Student: What surface of the target does the binder cover?

Tutor: The target is a CDC48 N-terminal subdomain domain-containing protein from flowering plants. The binder, a nanobody, covers a patch of strands, loop and helix edges, where nonpolar side chains lie among acidic and basic ones. All effects on binding here come from predicted structures, not laboratory measurements.

Student: Here are the sequences, each numbered sequentially rather than by an antibody scheme.

Target: MANQAESFDSKGTKHDFNTVILERKKAPNRLIVDEAINGDNSVVTLHPETMEKLQLFRGDTILIKGKKRKDTIYIALADDTCDEAKIRMNKVVRSNLRVRLGDVVSVH

Starting nanobody: QVQLVESGGGLVQPGGRLRLSCAASGFTFSNYIMQWYRQSPGTERELVAAISTSGGDTDYGDSVKGRFTISRDNAKTTVYLEMNSLKPEDTATYYCSARDLYDQYWGRGTQVTVSS

Predicted starting complex, target first:
């Protein structure tokens, strides 16, 4: 009775909590595909913080690796309305990479 | 507690139509890409449709393009699947799913049966 005073569930278990945090930090170049704001087929958009972590400047050319060994180069732009975990790309870009909304791609 | 509750399934004749709904709660709905999957016995679950966080863009499985429409209402935290020109091959359990980078949440599913 007296030895269960410590919170073993401080907002998630102590082990699961630490594991989730570590996994979210491990791969800043892996991003989930969401919709583009503009129709430019040569452009993808990232959050400025993600650009900084990847050492990218606005207008840099990046390689995106999609599915079925499809990879292609795109121009990276920054927009702070983009979630840090997301990359925005239009339907043509998604088709070229053989990905769908919600898929994970990697940026190189 | 994340909850996704599908409704609107049923029995329909070929060429018919149905509208599925998925009420979501327990997470910030507008931050999630929403999807519909389906599964028939003995097969793997397959993506039917996906809709962007804002609702401004969509993707569809090849077999349903032109017949199905996904939509969302972020104020009502609900995602929809409007199914037209239904075929027997569309018979399956349809699942609502919420997707982010680390987590994928699933509803219980709603049965759609297309039969003469």

In the nanobody's CDR3, Leu101 rests on target Ile32 and Val104, and Tyr102 on target Arg24. What do p.Leu101Ile and p.Tyr102Ile do?

Tutor: Computed binding goes up, making this the working design. Ile101 keeps both contacts, adds target Arg30 and Leu31, and hydrogen-bonds through its backbone to Arg30. Ile102 meets target Lys25 and Lys26, with a backbone hydrogen bond to Lys25. The loop probably sits more snugly, though neither mutation can be credited alone.

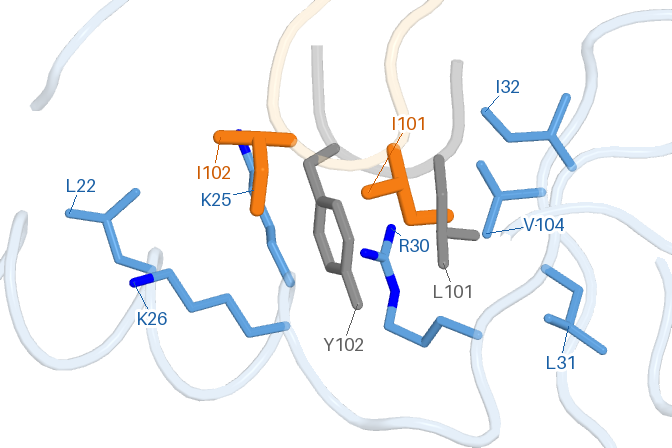
Mutations p.Leu101Ile and p.Tyr102Ile near target Lys25, Arg30 and Ile32, with old side chains gray, new ones orange and target residues blue. Here and below, any dashes link polar atoms that lie close in one sampled model; the text goes by what most predictions agree on, which may be fewer bonds.

Student: CDR3's Arg99 touches target Val104 and lies near the similarly charged target Arg30. What about p.Arg99Asp?

Tutor: It is predicted to diminish binding sharply, and no reliable pose emerges. Opposite charges should attract, so arginine's reach or its support of the loop may matter more.

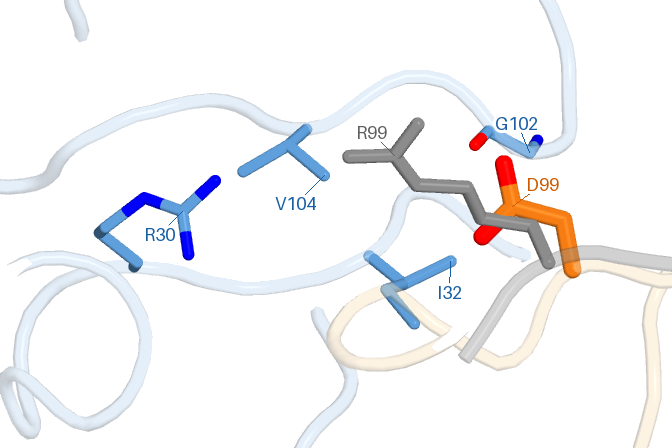
Mutation p.Arg99Asp, overlaid on the earlier pose, near target Arg30 and Val104.

Student: Gln104 in CDR3 makes no lasting target contact. And p.Gln104Glu?

Tutor: It outperforms the working design in silico and replaces it. Glu104 makes no lasting contact either, so contacts don't explain the gain.

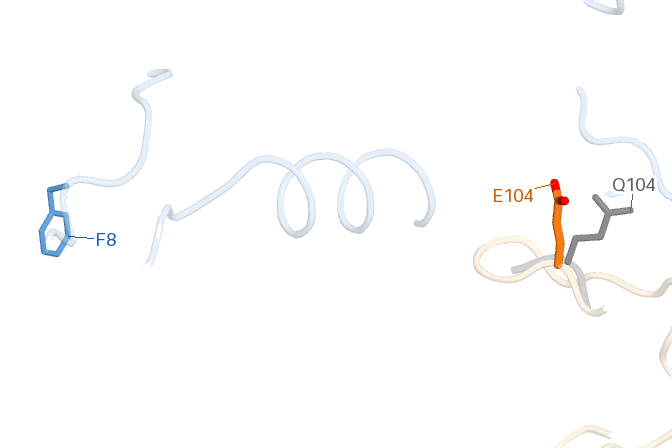
Mutation p.Gln104Glu, shown with target Phe8.

Student: Ile33 in CDR1 lies against target Asp34, Lys86, Leu101 and Gly102, while Thr53 in CDR2 hydrogen-bonds to Asp34. How do p.Ile33Arg and p.Thr53Tyr fare?

Tutor: They score far below the working design, without a dependable pose. Either larger side chain might crowd the area around target Asp34.

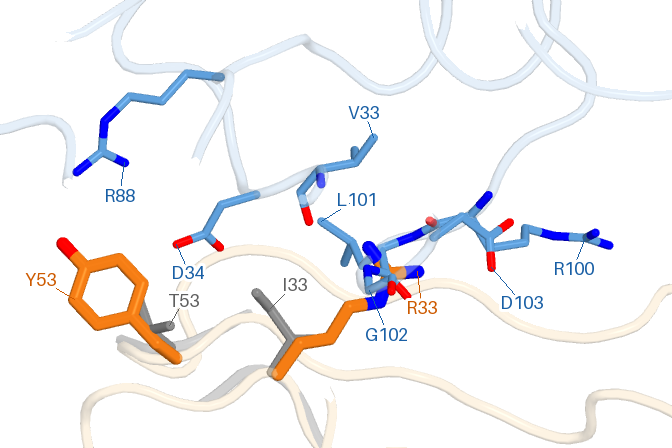
Mutations p.Ile33Arg and p.Thr53Tyr, overlaid on the earlier pose, near target Asp34 and Leu101.

Student: CDR2's Ser52 hydrogen-bonds to target Glu35 and touches target Leu101. What follows from p.Ser52Gln?

Tutor: Computed binding goes down steeply, and the nanobody cannot be placed with confidence. Glutamine can also hydrogen-bond, but is probably too long here.

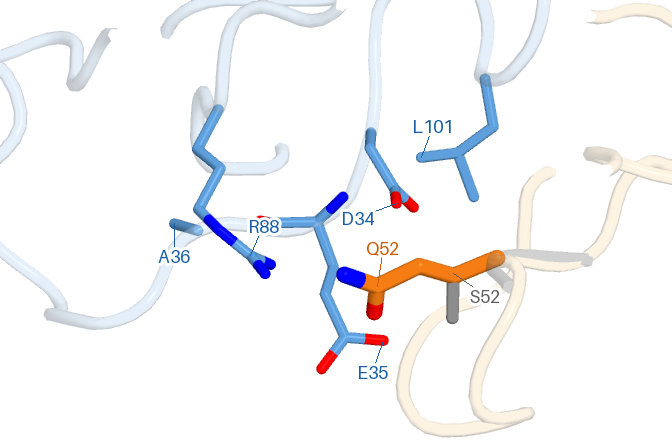
Mutation p.Ser52Gln, overlaid on the earlier pose, near target Glu35 and Leu101.

Student: Asp57 in CDR2 contacts target Glu35 and Leu101 and forms a salt bridge with Arg94. The binder's Ile101 covers target Arg30, Leu31, Ile32 and Val104. What about p.Asp57Leu with p.Ile101Asp?

Tutor: The pair is predicted to bind far worse, and its placement is uncertain. One mutation removes a charge partner and the other puts charge against nonpolar side chains; either could be responsible.

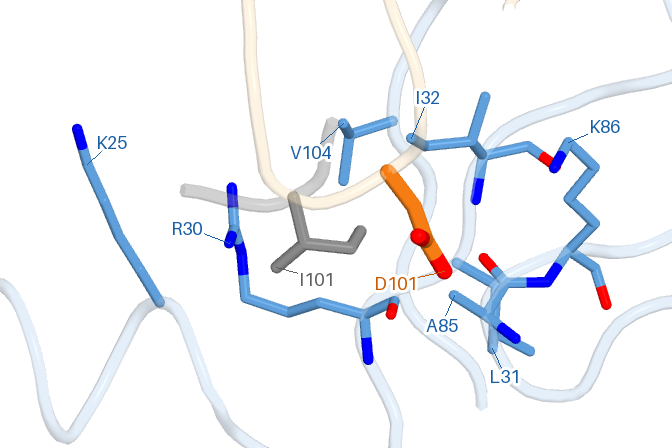
Mutation p.Ile101Asp, overlaid on the earlier pose, near target Ile32 and Val104.

Student: CDR1's Asn31 makes a backbone hydrogen bond to target Lys86. Suppose p.Asn31Tyr joins p.Arg99Ser, at the position touching target Val104?

Tutor: That underperforms badly in silico. Tyr31 keeps the bond, and Ser99 hydrogen-bonds to target Gly102. However, the binder's Ile101 loses its bond to target Arg30, and Ile102 stops leaning on target Lys25, suggesting a loosened CDR3.

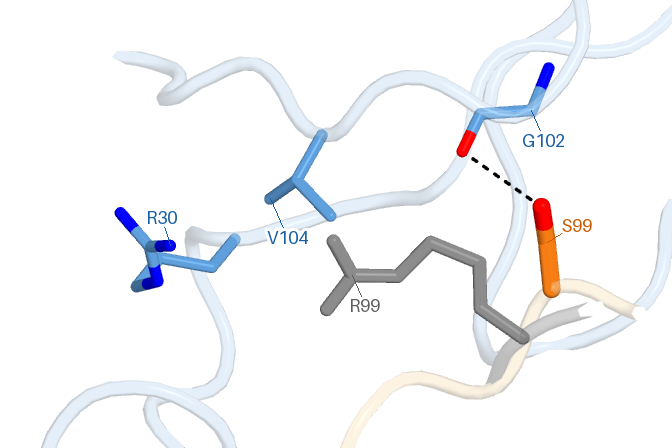
Mutation p.Arg99Ser near target Arg30, Gly102 and Val104.

Student: What about p.Arg99Glu alone, at that spot beside target Arg30 and Val104?

Tutor: It scores far below the working design. The pose shifts, Glu99 only grazes target Gly102, and Ile101 trades target Arg30 for Ala85. I infer that arginine helps position CDR3, despite the nearby positive charge.

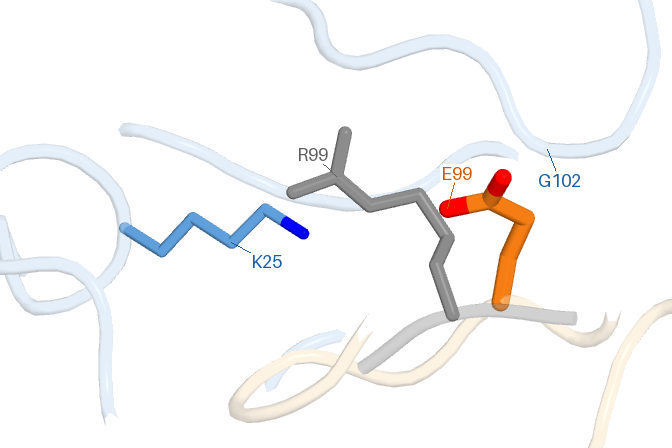
Mutation p.Arg99Glu near target Lys25 and Gly102, with the old binder overlaid on the new pose.

Student: And p.Ile101Lys, where isoleucine covers target Arg30, Leu31, Ile32 and Val104?

Tutor: It is predicted to diminish binding. Lysine hydrogen-bonds to the target backbone at Lys26, Ala27 and Arg30, but gives up Leu31 and Val104. The new bonds apparently cannot repay the lost nonpolar packing.

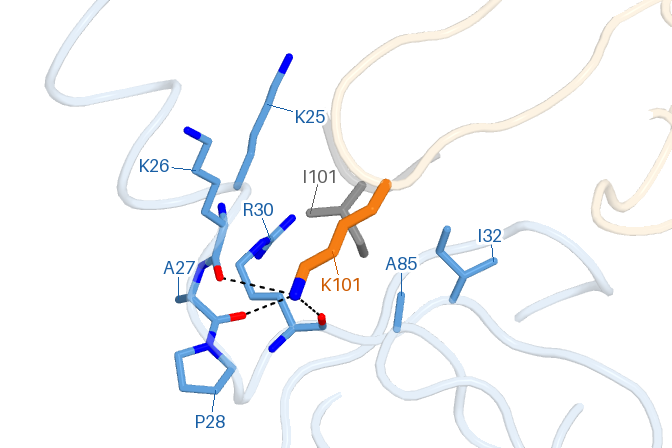
Mutation p.Ile101Lys near target Lys26, Ala27, Arg30 and Ile32.

Student: The binder's Ser52 bonds to target Glu35, and CDR3's Asp100 just brushes target Ile32. What do p.Ser52Arg and p.Asp100Glu do?

Tutor: Computed binding goes down heavily, leaving no trustworthy pose. Arginine could pair with Glu35 in principle, but crowding would fit the glutamine result. The contribution of Glu100 is unknown.

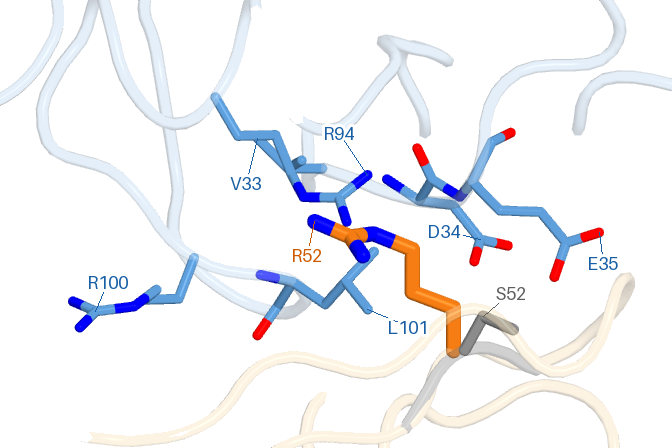
Mutation p.Ser52Arg, overlaid on the earlier pose, near target Glu35 and Leu101.

Student: CDR2's Asp59 forms a salt bridge with target Arg94, touches Arg100 and bonds to the backbone of target Leu101. How does p.Asp59Glu fare with p.Arg99Leu, next to target Val104?

Tutor: They are predicted to bind much worse. Glu59 preserves those interactions, but Leu99 hardly reaches the target. The binder's Ala50 leaves target Leu101, and Ile101 loses its bond to target Arg30. Losing Arg99 is the likelier cause, though it isn't isolated here.

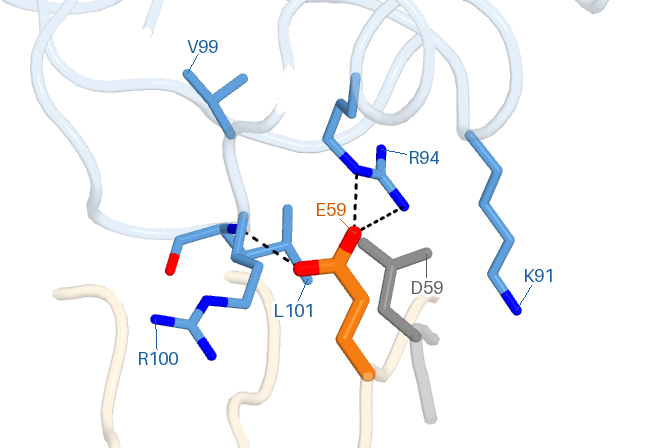
Mutation p.Asp59Glu near target Arg94, Arg100 and Leu101.

Student: What about p.Ile33Leu and p.Ile101Thr, at the binder positions facing target Asp34 and Val104 respectively?

Tutor: Together they underperform by a wide margin in silico. Leu33 keeps the old contacts and adds target Ile32, but Thr101 touches only target Ala85, and the pose moves toward target Thr19 and Leu22. Threonine may be too small and polar to anchor CDR3.

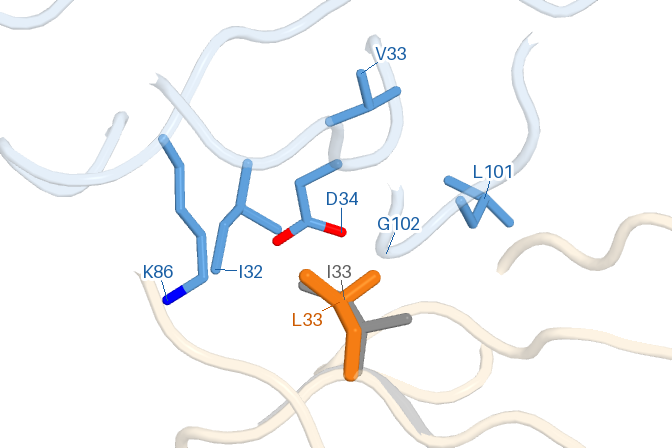
Mutation p.Ile33Leu near target Ile32, Asp34 and Leu101, with the old binder overlaid on the new pose.

Student: And p.Asp59Tyr, replacing the acid that pairs with target Arg94?

Tutor: It scores far below the working design, with no convincing pose. Tyrosine removes the charge and adds bulk, both plausibly costly beside Arg94.

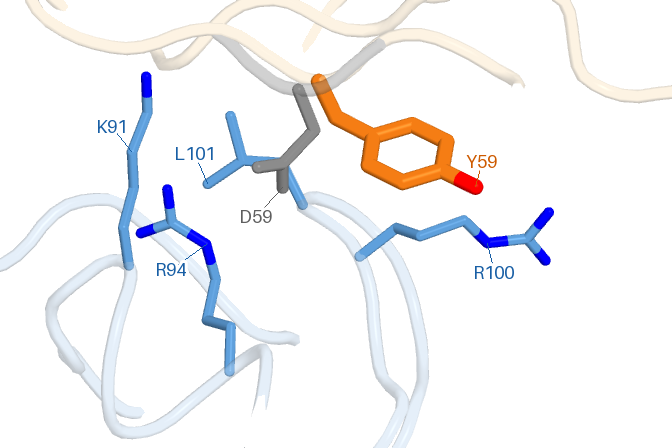
Mutation p.Asp59Tyr near target Lys91, Arg94 and Arg100.

Student: The binder's Ile33 rests on target Asp34, and Ser52 bonds to target Glu35. What happens with p.Ile33Tyr and p.Ser52Ala?

Tutor: Computed binding goes down. Tyr33 gains a hydrogen bond to Asp34, but Ala52 cannot make serine's. The binder's Thr53 also loses its bonds to Asp34, and Asn31 its bond to target Lys86. One new bond seemingly cannot offset a disrupted network.

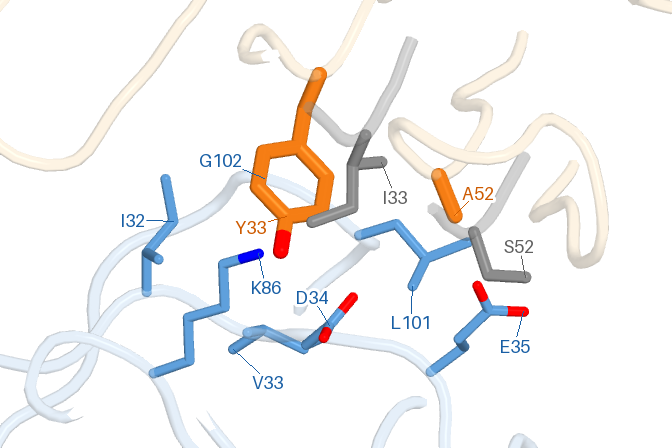
Mutations p.Ile33Tyr and p.Ser52Ala near target Asp34, Glu35 and Lys86.

Student: CDR1's Gln35 hydrogen-bonds to the backbone of target Leu101. What of p.Gln35Val with p.Arg99Ser, beside target Val104?

Tutor: They are predicted to diminish binding greatly. Both new side chains scarcely meet the target, and the binder's Ile101 comes away from target Arg30. That resembles other Arg99 replacements, so the cost of Val35 is unclear.

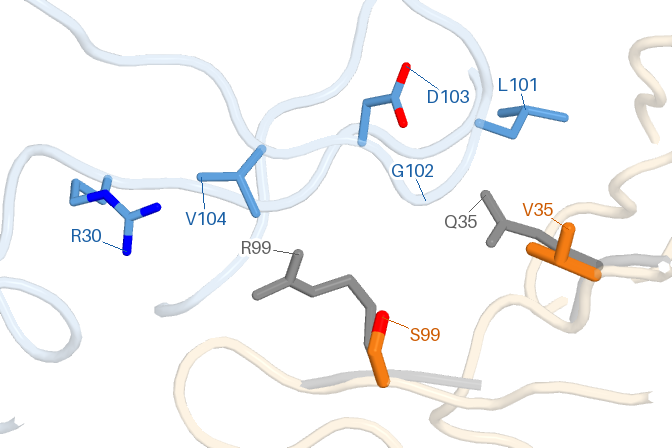
Mutations p.Gln35Val and p.Arg99Ser near target Arg30, Leu101 and Gly102.

Student: The binder's Ile33 touches target Asp34, Lys86, Leu101 and Gly102, and its Ile101 spans target Arg30 to Ile32, plus Val104. How about p.Ile33Val and p.Ile101Leu?

Tutor: This pair is predicted to boost binding and becomes the working design. Val33 keeps all but Lys86, while the binder's Leu101 retains isoleucine's contacts and adds target Ala85. Both stay nonpolar and may simply fit better, although Asp57 loses a backbone bond to target Glu35.

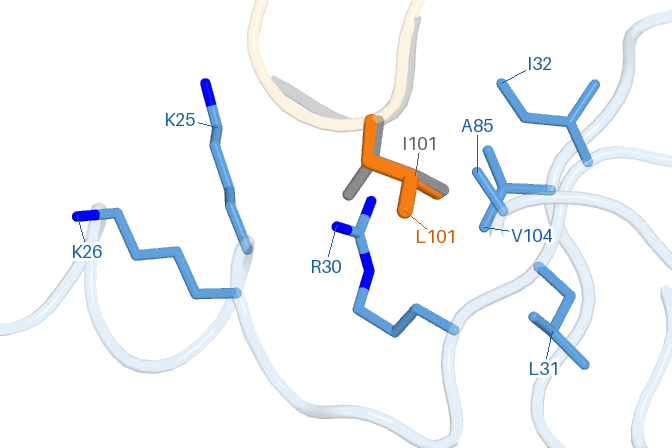
Mutation p.Ile101Leu near target Arg30, Ile32, Ala85 and Val104.

Student: What about p.Asn31Glu, where the backbone bonds to target Lys86, with p.Leu101Gln, in that patch around target Ile32?

Tutor: The design is predicted to bind worse. Glu31 keeps the bond, but Gln101 retains only target Ala85. The pose shifts and the binder's Ile102 leaves target Lys25. A polar side chain again seems ill-suited to this patch.

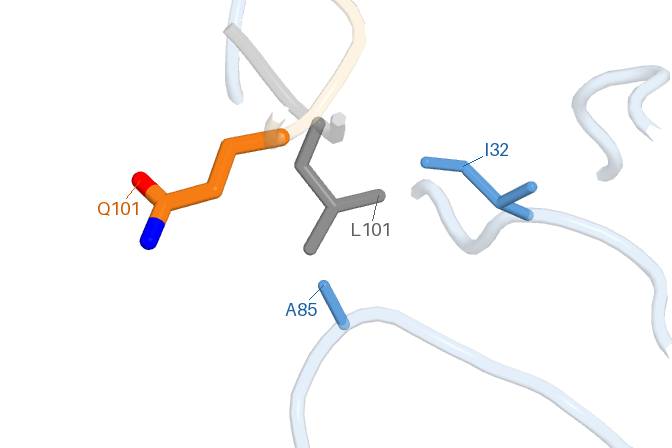
Mutation p.Leu101Gln near target Ile32 and Ala85, with the old binder overlaid on the new pose.

Student: CDR2's Thr58 and CDR3's Leu101 make backbone hydrogen bonds to target Lys91 and Arg30 respectively. What do p.Thr58Pro and p.Leu101Pro do?

Tutor: Computed binding goes down markedly. Pro58 keeps its bond, but Pro101 loses its own and touches only target Ile32 and Ala85. The binder's Ser52 and Ser54 also lose their bonds to target Glu35. Proline's rigid ring could be distorting either loop.

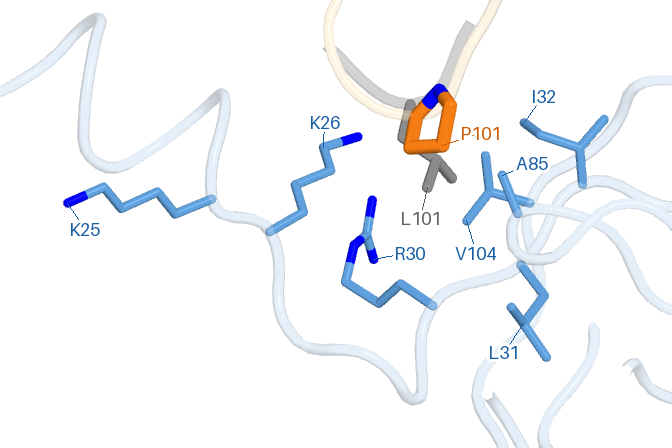
Mutation p.Leu101Pro near target Arg30, Ile32 and Ala85.

Student: The binder's Val33 sits against target Asp34, Leu101 and Gly102. And p.Val33Ile alone?

Tutor: It scores below the working design. Isoleucine adds target Ile32, but the binder's Asn31 and Thr53 lose their hold on target Lys86. Valine is thus favored here, perhaps because it lets its neighbors settle closer.

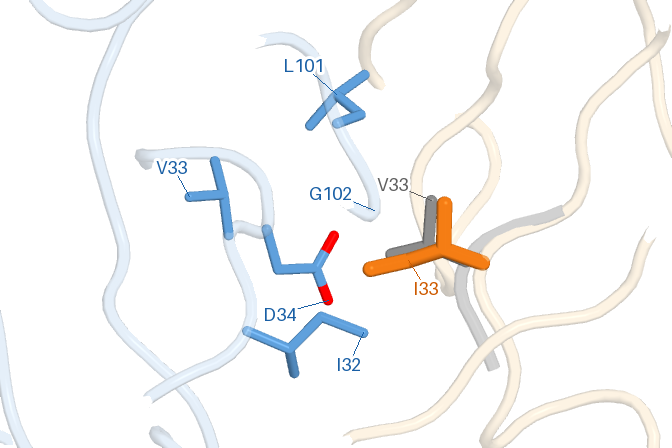
Mutation p.Val33Ile near target Ile32, Asp34 and Leu101.

Student: Which design comes out best overall?

Tutor: The one carrying p.Ile33Val, p.Tyr102Ile and p.Gln104Glu, with the binder's Leu101 restored. It is predicted to bind far better than the start, with a confidently modelled interface.

Its sequence: QVQLVESGGGLVQPGGRLRLSCAASGFTFSNYVMQWYRQSPGTERELVAAISTSGGDTDYGDSVKGRFTISRDNAKTTVYLEMNSLKPEDTATYYCSARDLIDEYWGRGTQVTVSS

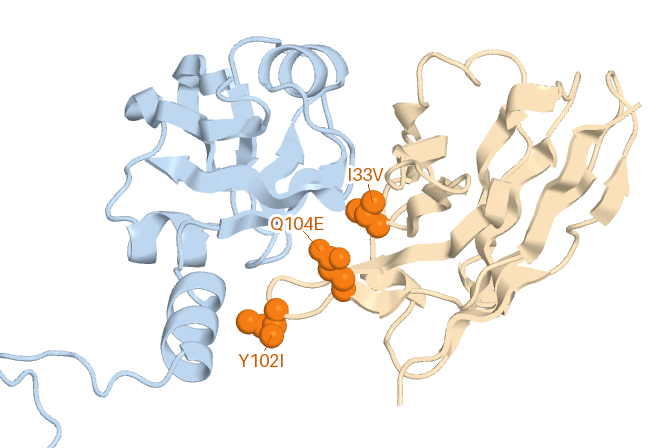
The whole final complex, with the target pale blue, the binder pale orange and side chains that differ from the start as orange spheres.

Student: So what does this target want from a binder?

Tutor: The predictions favor leucine or isoleucine at binder position 101, over target Leu31, Ile32 and Val104. They favor keeping Arg99 alongside, with Ile102 against target Lys25, and compact valine at binder position 33. Glu104 is favored for reasons the contacts don't reveal.

In CDR2, the best design has small hydroxyl side chains at 52 to 54 bonding to target Asp34 and Glu35, and aspartates at 57 and 59 facing target Lys91 and Arg94.

The predictions argue against bulk at binder positions 33, 52 and 59, against polar, charged or proline residues at 101, and against replacing Arg99 merely because a like charge sits nearby.